The target is a SufE-family protein from Thiocystis, probably one that helps assemble iron-sulfur centers; the chain used here may be only one domain of it.

Target sequence: MRHDDIQEIIDNFELLGDWDQRYQYLVELGERMPRMPVEDKTDANRVMECMSLVHVAAHPDPDRRGHLFYTGDCDTAIIKGVVALLVELFSGKTPADIESLDVDDLFKGLRLEEHLSPNRHVGVYAIVNKMKRQAQG

The site is mostly helical. Its greasy residues include I9, F13, L15, L16, L29, L85 and L89, with Y25 among them. Around these sit the acids D5, E8, E28 and E88, the polar N12, Q21 and Q24, and one basic residue, R32, next to a short loop containing M33 and P34. A binder must therefore cover hydrophobic surface while coping with a good deal of negative charge.

The binder is a nanobody, a single antibody domain that recognizes its target mainly through three loops, CDR1, CDR2 and CDR3. Residues are numbered sequentially along each chain.

Starting binder: QVQLQESGGGLVQPGGSLRLSCAASGSVFLIILMGWYRQVPGKERELVATILVTGSTKFADSARGRFTISRGNAKNTVYLQMNNLKPEDTAVYYCWSKTLGSSSGETWGQGTQVTVSS

Predicted complex (target, then binder):
Amino acid sequence: MRHDDIQEIIDNFELLGDWDQRYQYLVELGERMPRMPVEDKTDANRVMECMSLVHVAAHPDPDRRGHLFYTGDCDTAIIKGVVALLVELFSGKTPADIESLDVDDLFKGLRLEEHLSPNRHVGVYAIVNKMKRQAQG
Amino acid sequence: QVQLQESGGGLVQPGGSLRLSCAASGSVFLIILMGWYRQVPGKERELVATILVTGSTKFADSARGRFTISRGNAKNTVYLQMNNLKPEDTAVYYCWSKTLGSSSGETWGQGTQVTVSS
């Protein structure tokens, strides 16, 4: 059974229609994402497998004990949009919930492989793996 | 969370025009779609028009050709321009939004009354 949050994201992207609309939405989502604090932009938080400059960081959620929230940034527009999507999906969850997220199912539902270069496609999975490792401590 | 605030409703004669406004506040960066529904007492809410954050629009048949929907720039404001109004357009008009995220993400405004009467 698909995770309810993953299904909701896929359904919302279907409202957008074709890839040009989805691309534009991802770019705008990244542009409007809350700014990552500069103190989070460390080498430890960098996704070294990406050709783009990508940072992601996990934090204890101040409102929900045992839950995490994420910050992120990227210097390229479309990947920044993917980071924003992942930050929204992962935030507010426990480490166990994050580990169980089938993000491959999400990316296949969005059909990212058909529309990202091979390097970018590999890079977005590296971002997911980094975020899951950060949840494990 | 997103909050929606409508304005611009009122009483107008048949053939007249009104412009409704909806301002979104809160976690507005998650909005993917905004729009307008309307409700006549005793009936279900019905779609009037929607606009994607990217600018594409859709209209109900009853609104096509008479109504336009547009998005304000940085303020996440949506406008419904209603022209050539008819008595059957009398209803409470609700702003509506759908957000991307972990919740099912529909938010409704409080509604604004539009009355078309001579």
């Amino acid at each position: 059974m698909r995770h309810d949050d993953i299904q909701e994201i896929i359904d919302n992207f279907e409202l957008l229609g074709d890839w040009d609309q989805r691309y534009q939405y991802l770019v705008e989502l990244g542009e409007r994402m809350p700014r990552m604090p500069v103190e989070d932009k460390t080498d430890a938080n960098r996704v070294m497998e990406c050709m783009s400059l990508v940072h992601v960081a996990a934090h204890p959620d101040p409102d929900r004990r045992g839950h995490l929230f994420y910050t992120g940034d990227c210097d390229t527009a479309i990947i920044k949009g993917v980071v924003a999507l992942l930050v929204e999906l992962f935030s507010g969850k426990t480490p166990a919930d994050i580990e169980s997220l089938d993000v491959d199912d999400l990316f296949k539902g969005l059909r990212l492989e058909e529309h990202l270069s091979p390097n970018r496609h590999v890079g977005v999975y590296a971002i997911v793996n980094k975020m899951k490792r950060q949840a494990q401590g | 969370q997103v909050q929606l605030q409508e304005s611009g409703g009122g009483l107008v004669q048949p053939g007249g025009s009104l412009r409704l406004s909806c301002a979104a506040s809160g976690s507005v960066f998650l909005i993917i779609l905004m729009g307008w529904y309307r409700q006549v007492p005793g009936k279900e809410r019905e779609l009037v028009a929607t606009i994607l954050v990217t600018g594409s629009t859709k209209f109900a048949d009853s609104a096509r050709g008479r109504f336009t929907i547009s998005r304000g720039n940085a303020k996440n404001t949506v406008y419904l321009q209603m022209n050539n109004l008819k008595p059957e357009d009398t209803a409470v008009y609700y702003c509506w939004s759908k957000t991307l995220g972990s919740s099912s993400g529909e938010t409704w405004g409080q509604g604004t009354q539009v009355t078309v009467s001579s």

In the starting model, the binder's L100, in CDR3, is the greasy center of the interface, lying against the target's I9, F13, Y25, L29 and L85. F29 and I32 of CDR1 and L52 and V53 of CDR2 add further nonpolar contacts, and T54 hydrogen-bonds to the target's Q21. Every structure and every outcome below is a computer prediction; none has been tested in the laboratory. Each step is compared with the incumbent, the best design so far.

The first step is the mutation F29L, in CDR1. Binding-wise, the F29L variant is predicted to be impaired, and the incumbent stays. F29 lies against the target's L29, R32, M33 and P34. With leucine there, the model settles on no placement it trusts, so there are no new contacts to compare. Leucine is still hydrophobic, though smaller and not aromatic, and the contacts alone do not explain the loss.

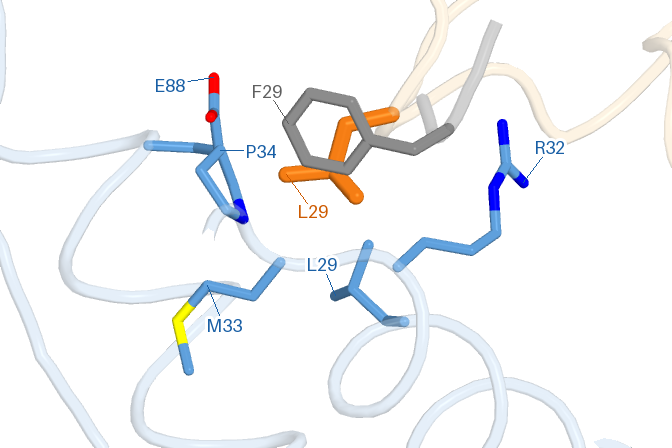
Close-up of F29L, with the old side chain in gray, the new one in orange and target residues L29, R32, M33, P34 and E88 in blue. The close-ups each come from a single predicted structure, whose polar contacts are dashed; the discussion ignores those that don't recur across predictions.

The next step, T54W, replaces a small polar residue of CDR2 with the largest aromatic one. Relative to the incumbent, T54W is predicted to weaken the association with the target, and it is dropped. T54 hydrogen-bonds to the target's Q21 and touches Q24. The tryptophan variant again has no reliable modelled placement. A plausible reason is size: a bulky ring may not fit where threonine does.

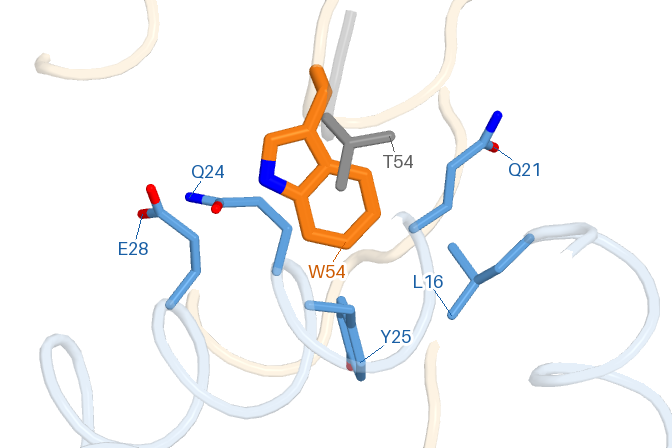
Close-up of T54W beside target residues L16, Q21, Q24, Y25 and E28.

Now G101F, in CDR3, gives a side chain to a position that had none. The model rates G101F as likely an improvement, and it becomes the new incumbent. G101 makes only slight contact with the target's E8 and E88, whereas F101 lies against I9, E88 and L89. Elsewhere, the binder's F29 now reaches E88, and the backbone of L100 hydrogen-bonds to N12. The likely reason is the added hydrophobic surface, which suits I9 and L89.

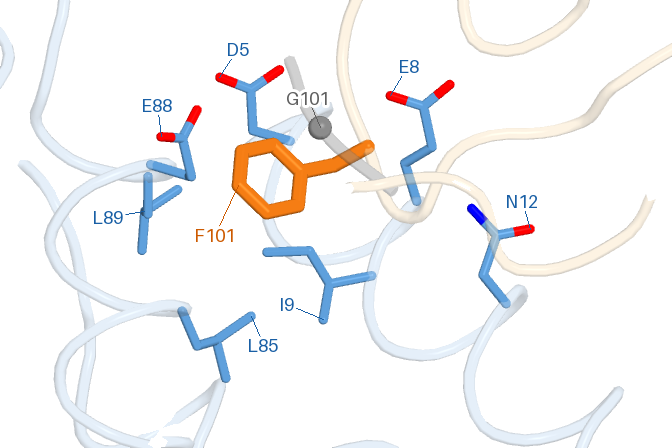
Close-up of G101F among target residues D5, E8, I9, N12, L85, E88 and L89.

The following step combines three mutations, L52V/V53L/F101W, two in CDR2 and one in CDR3. Binding-wise, the triple variant is predicted to be impaired, and the incumbent is kept. Yet the contacts mostly grow: V52 rests on the target's L16, L53 adds E28 to Y25, W101 adds D5 to the residues F101 already met, and the backbone of S103 hydrogen-bonds to E8. These gains do not explain the result, and because the mutations came together, none can be blamed individually.

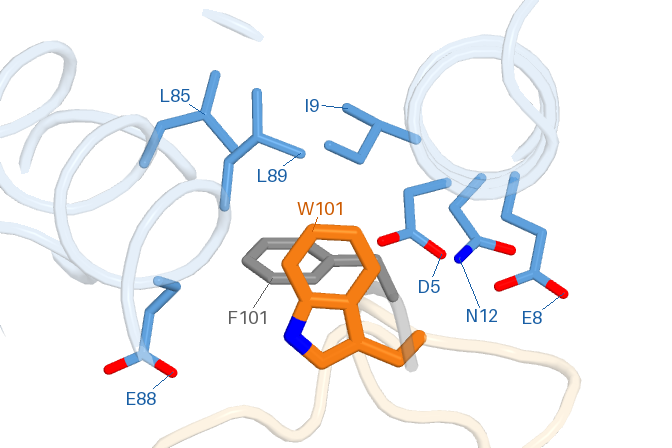
Close-up of F101W, one of the three mutations, among target residues D5, E8, I9, N12, L85, E88 and L89.

I31L, in CDR1, exchanges one aliphatic side chain for another of the same size. Relative to the incumbent, I31L is not predicted to alter the association with the target, and it is not carried forward. I31 only grazes the target's Y25 and R32, and L31 only grazes Y25. A side chain so little involved probably has little to lose.

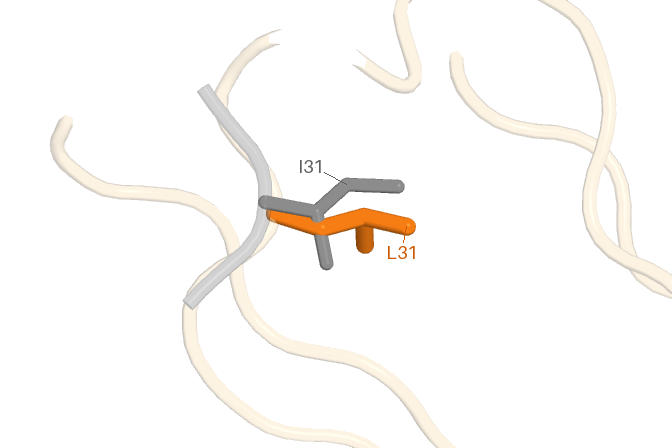
Close-up of I31L, with no target residue near enough to be drawn.

V53S, in CDR2, trades a greasy side chain for a small polar one. V53S is likely a wash by the model's estimate, so the incumbent remains. V53 lies against the target's Y25; S53 makes only light contact with Y25 and E28. The hydrophobic contact appears to be worth little here, perhaps because it involves a single residue.

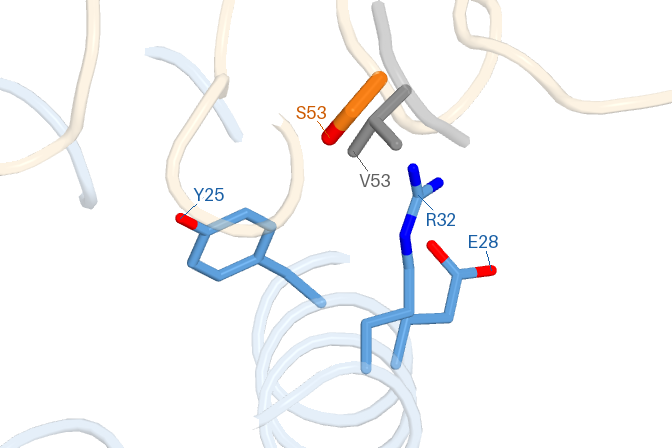
Close-up of V53S beside target residues Y25, E28 and R32.

S102G, next to F101 in CDR3, removes a small polar side chain. Binding-wise, the S102G variant is predicted to be improved, and it becomes the incumbent, now carrying F101 and G102. The backbone of residue 102 hydrogen-bonds to the target's E8 both before and after. F101 gains contact with E8, while L100 loses L85. Since the bond comes from the backbone, the serine side chain was probably dispensable.

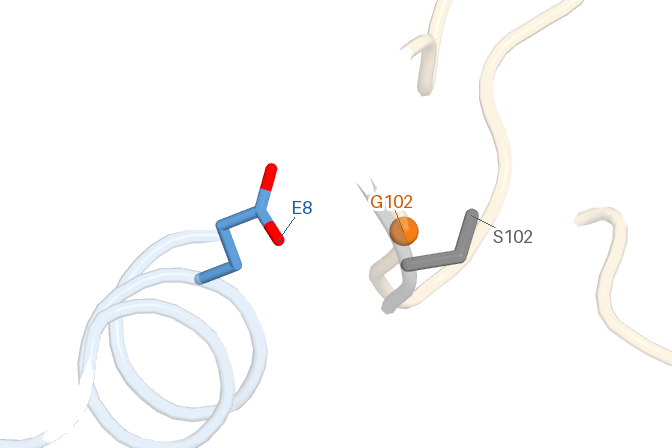
Close-up of S102G beside target residue E8.

V53S is now tried again, on this new background. Relative to the incumbent, V53S is once more predicted to leave the association with the target unaltered, and it is set aside. Again, firm contact with the target's Y25 gives way to light contact with Y25 and E28. The backbone of L30 gains a hydrogen bond to Y25, while K98 loses one to N12. The repeat supports the inference that position 53 is tolerant.

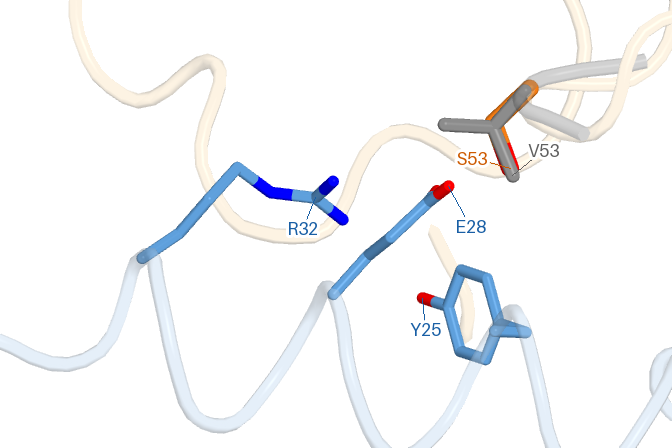
Close-up of V53S on the newer background, beside target residues Y25, E28 and R32.

F29L also returns, this time with F101 and G102 in place. Here F29L is likely an improvement, according to the model, and it is carried forward. L29 keeps all the contacts F29 has in this incumbent, with the target's L29, R32 and E88, although I32 loses L16. Leucine evidently supplies enough hydrophobic surface for this spot. The opposite result at the first step suggests that its value depends on the neighboring CDR3 residues, but the contacts do not show how.

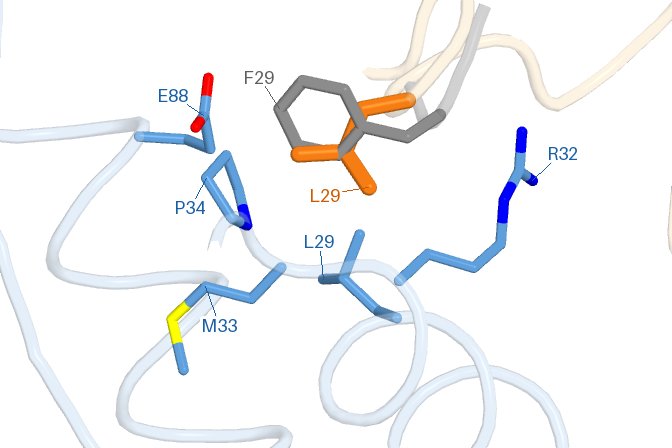
Close-up of F29L on the newer background, beside target residues L29, R32, M33, P34 and E88.

I31L gets a second trial too, now beside L29. Binding-wise, the I31L variant is predicted to be badly impaired, and the incumbent stands. Neither I31 nor L31 keeps a steady contact with the target, so the changes lie elsewhere: L30 leaves E88 for Y25 and E28, the binder's L29 loses R32, and L52 loses L16. The mutation may act indirectly, by disturbing its neighbors in CDR1.

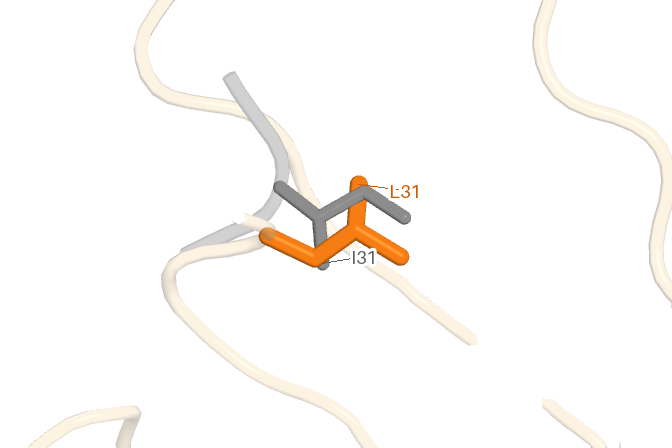
Close-up of I31L on the newer background, with no target residue near enough to be drawn.

The next step changes three CDR3 residues at once, T99N/F101L/S103Y. Relative to the incumbent, this variant is predicted to weaken the association with the target, and it is rejected. The backbone of N99 gains a hydrogen bond to the target's N12, but L101 no longer touches E8 or L89, and Y103 finds no steady contact. L30 also moves from E88 to Y25 and E28. The smaller side chain at 101 may contribute, though the combination isolates no culprit.

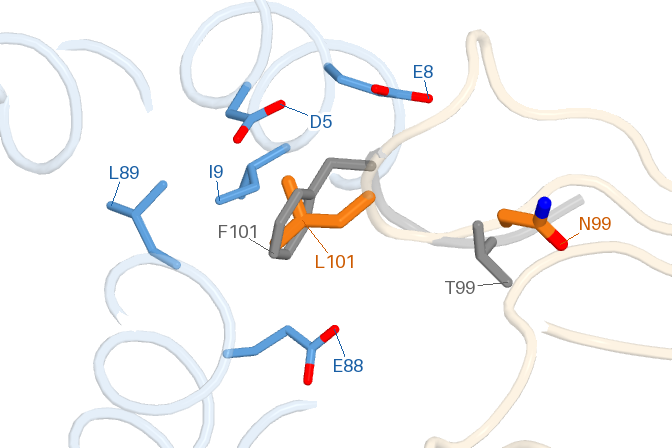
Close-up of F101L and T99N, two of the three mutations, with target residues D5, E8, I9, E88 and L89.

I32L, in CDR1, is another swap between aliphatic side chains of equal size. I32L is likely a setback in the model's ranking, and I32 is retained. I32 lies against the target's N12 and Y25; L32 keeps both and adds L16, while L100 gains N12. The contacts increase, so they do not explain the loss. At most, the result hints that the shape of the side chain matters here.

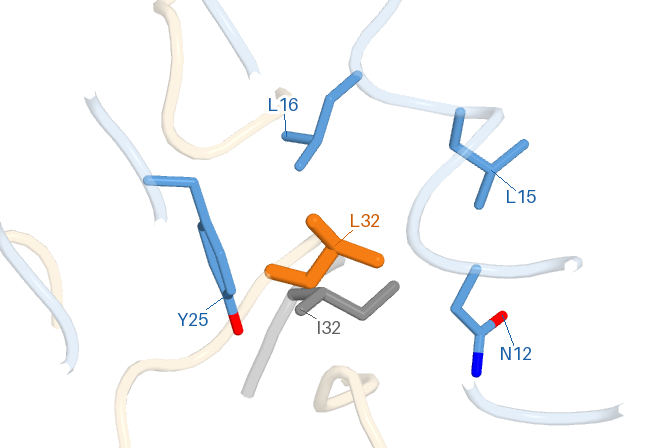
Close-up of I32L among target residues N12, L15, L16 and Y25.

F101D puts a negative charge where the aromatic ring sits. Binding-wise, the F101D variant is predicted to be impaired, and F101 stays. F101 touches the target's D5, E8, I9, E88 and L89; D101 keeps only I9 and L89. The backbone hydrogen bond from G102 to E8 also disappears, as does the one from N76 to R32. An acid among acids probably meets repulsion, and it offers less hydrophobic surface than phenylalanine.

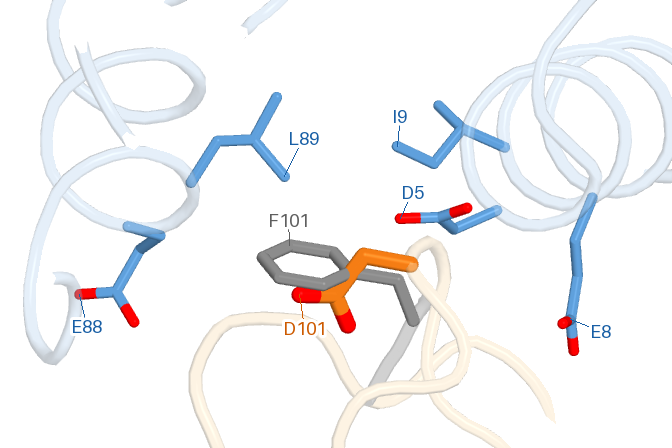
Close-up of F101D among target residues D5, E8, I9, E88 and L89.

F101S tests a small, uncharged residue at the same place. Relative to the incumbent, F101S is predicted to weaken the association with the target greatly, and it goes no further. S101 keeps only I9 of the five residues F101 touches, despite small gains by I32 and L100 elsewhere. Serine carries no charge, so repulsion cannot be the whole story at 101; lost hydrophobic surface is the likelier common thread.

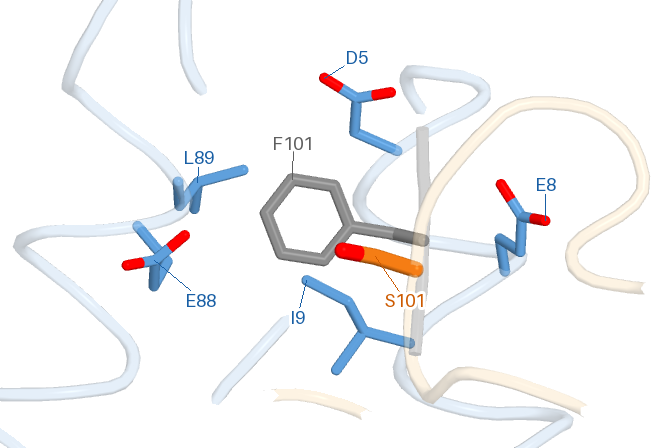
Close-up of F101S among target residues D5, E8, I9, E88 and L89.

T99L/S104G/G105S alters three CDR3 positions on the edge of the interface. Together they are likely an improvement, the model suggests, and all three are carried forward. L99 grazes the target's N12 just as T99 did, residue 104 has no steady contact before or after, and S105 brushes E8. I32 regains L16. These changes are too slight to explain the gain, and no single mutation can claim it.

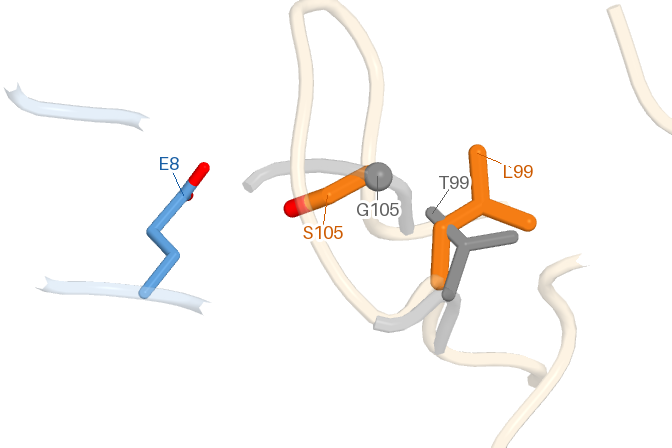
Close-up of T99L and G105S, two of the three mutations, with target residue E8.

L30W places a large aromatic ring in CDR1. Binding-wise, the L30W variant is predicted to be badly impaired, and the incumbent keeps L30. L30 touches the target's E88; W30 touches L29 and E88 and hydrogen-bonds to E88. Against that, the binder's L29 loses E88, and T54 loses Q24 and Y25. The bulk of tryptophan probably displaces its neighbors, costing more than its own contacts return.

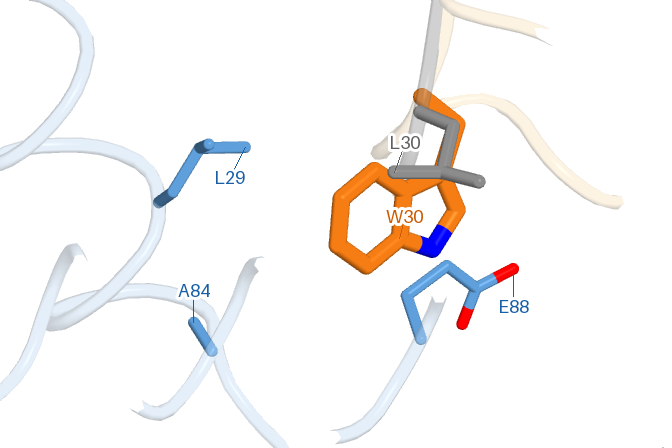
Close-up of L30W beside target residues L29, A84 and E88.

The best design overall is therefore the incumbent that carries F29L, T99L, G101F, S102G, S104G and G105S. It is predicted to be far better than the starting binder, and the model is confident of its interface.

Final binder: QVQLQESGGGLVQPGGSLRLSCAASGSVLLIILMGWYRQVPGKERELVATILVTGSTKFADSARGRFTISRGNAKNTVYLQMNNLKPEDTAVYYCWSKLLFGSGSETWGQGTQVTVSS

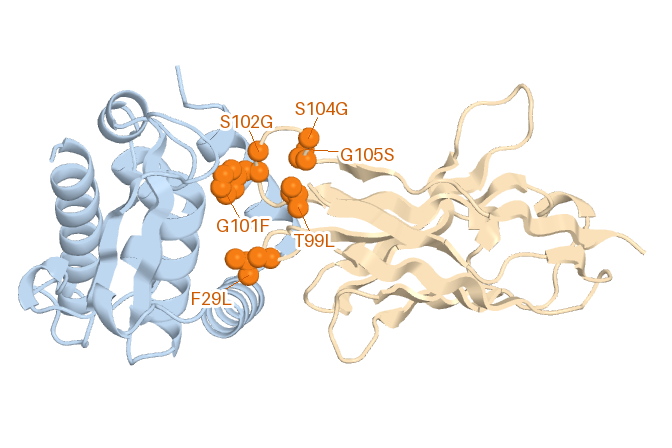
The whole final complex, with the target in pale blue, the binder in pale orange and the side chains that differ from the start as orange spheres.

What does this target want from a binder? The predictions favor a hydrophobic CDR3 tip. L100, never varied, lies against the target's I9, F13 and Y25, and position 101 favors phenylalanine over glycine, aspartate or serine. Tryptophan and leucine were tried there only alongside other mutations, so they remain open. At 102, glycine is favored, with its backbone bonded to E8.

In CDR1, the predictions favor medium-sized aliphatic residues: leucine at 30 rather than tryptophan, and isoleucine at 32 rather than leucine. Leucine at 29 is favored only once F101 and G102 are present. Isoleucine at 31 is the safer choice, since leucine there was neutral on one background and harmful on a later one. In CDR2, position 53 tolerates valine or serine, while 54 favors threonine over bulky tryptophan.

The target's acids reward basic partners: in the final model, the binder's K75 forms a salt bridge with E28. The predictions advise against adding negative charge near D5, E8 and E88, shrinking the side chain at 101, or crowding CDR1 with a large ring. They also favor retesting a mutation when its surroundings change, because F29L and I31L each fared differently the second time.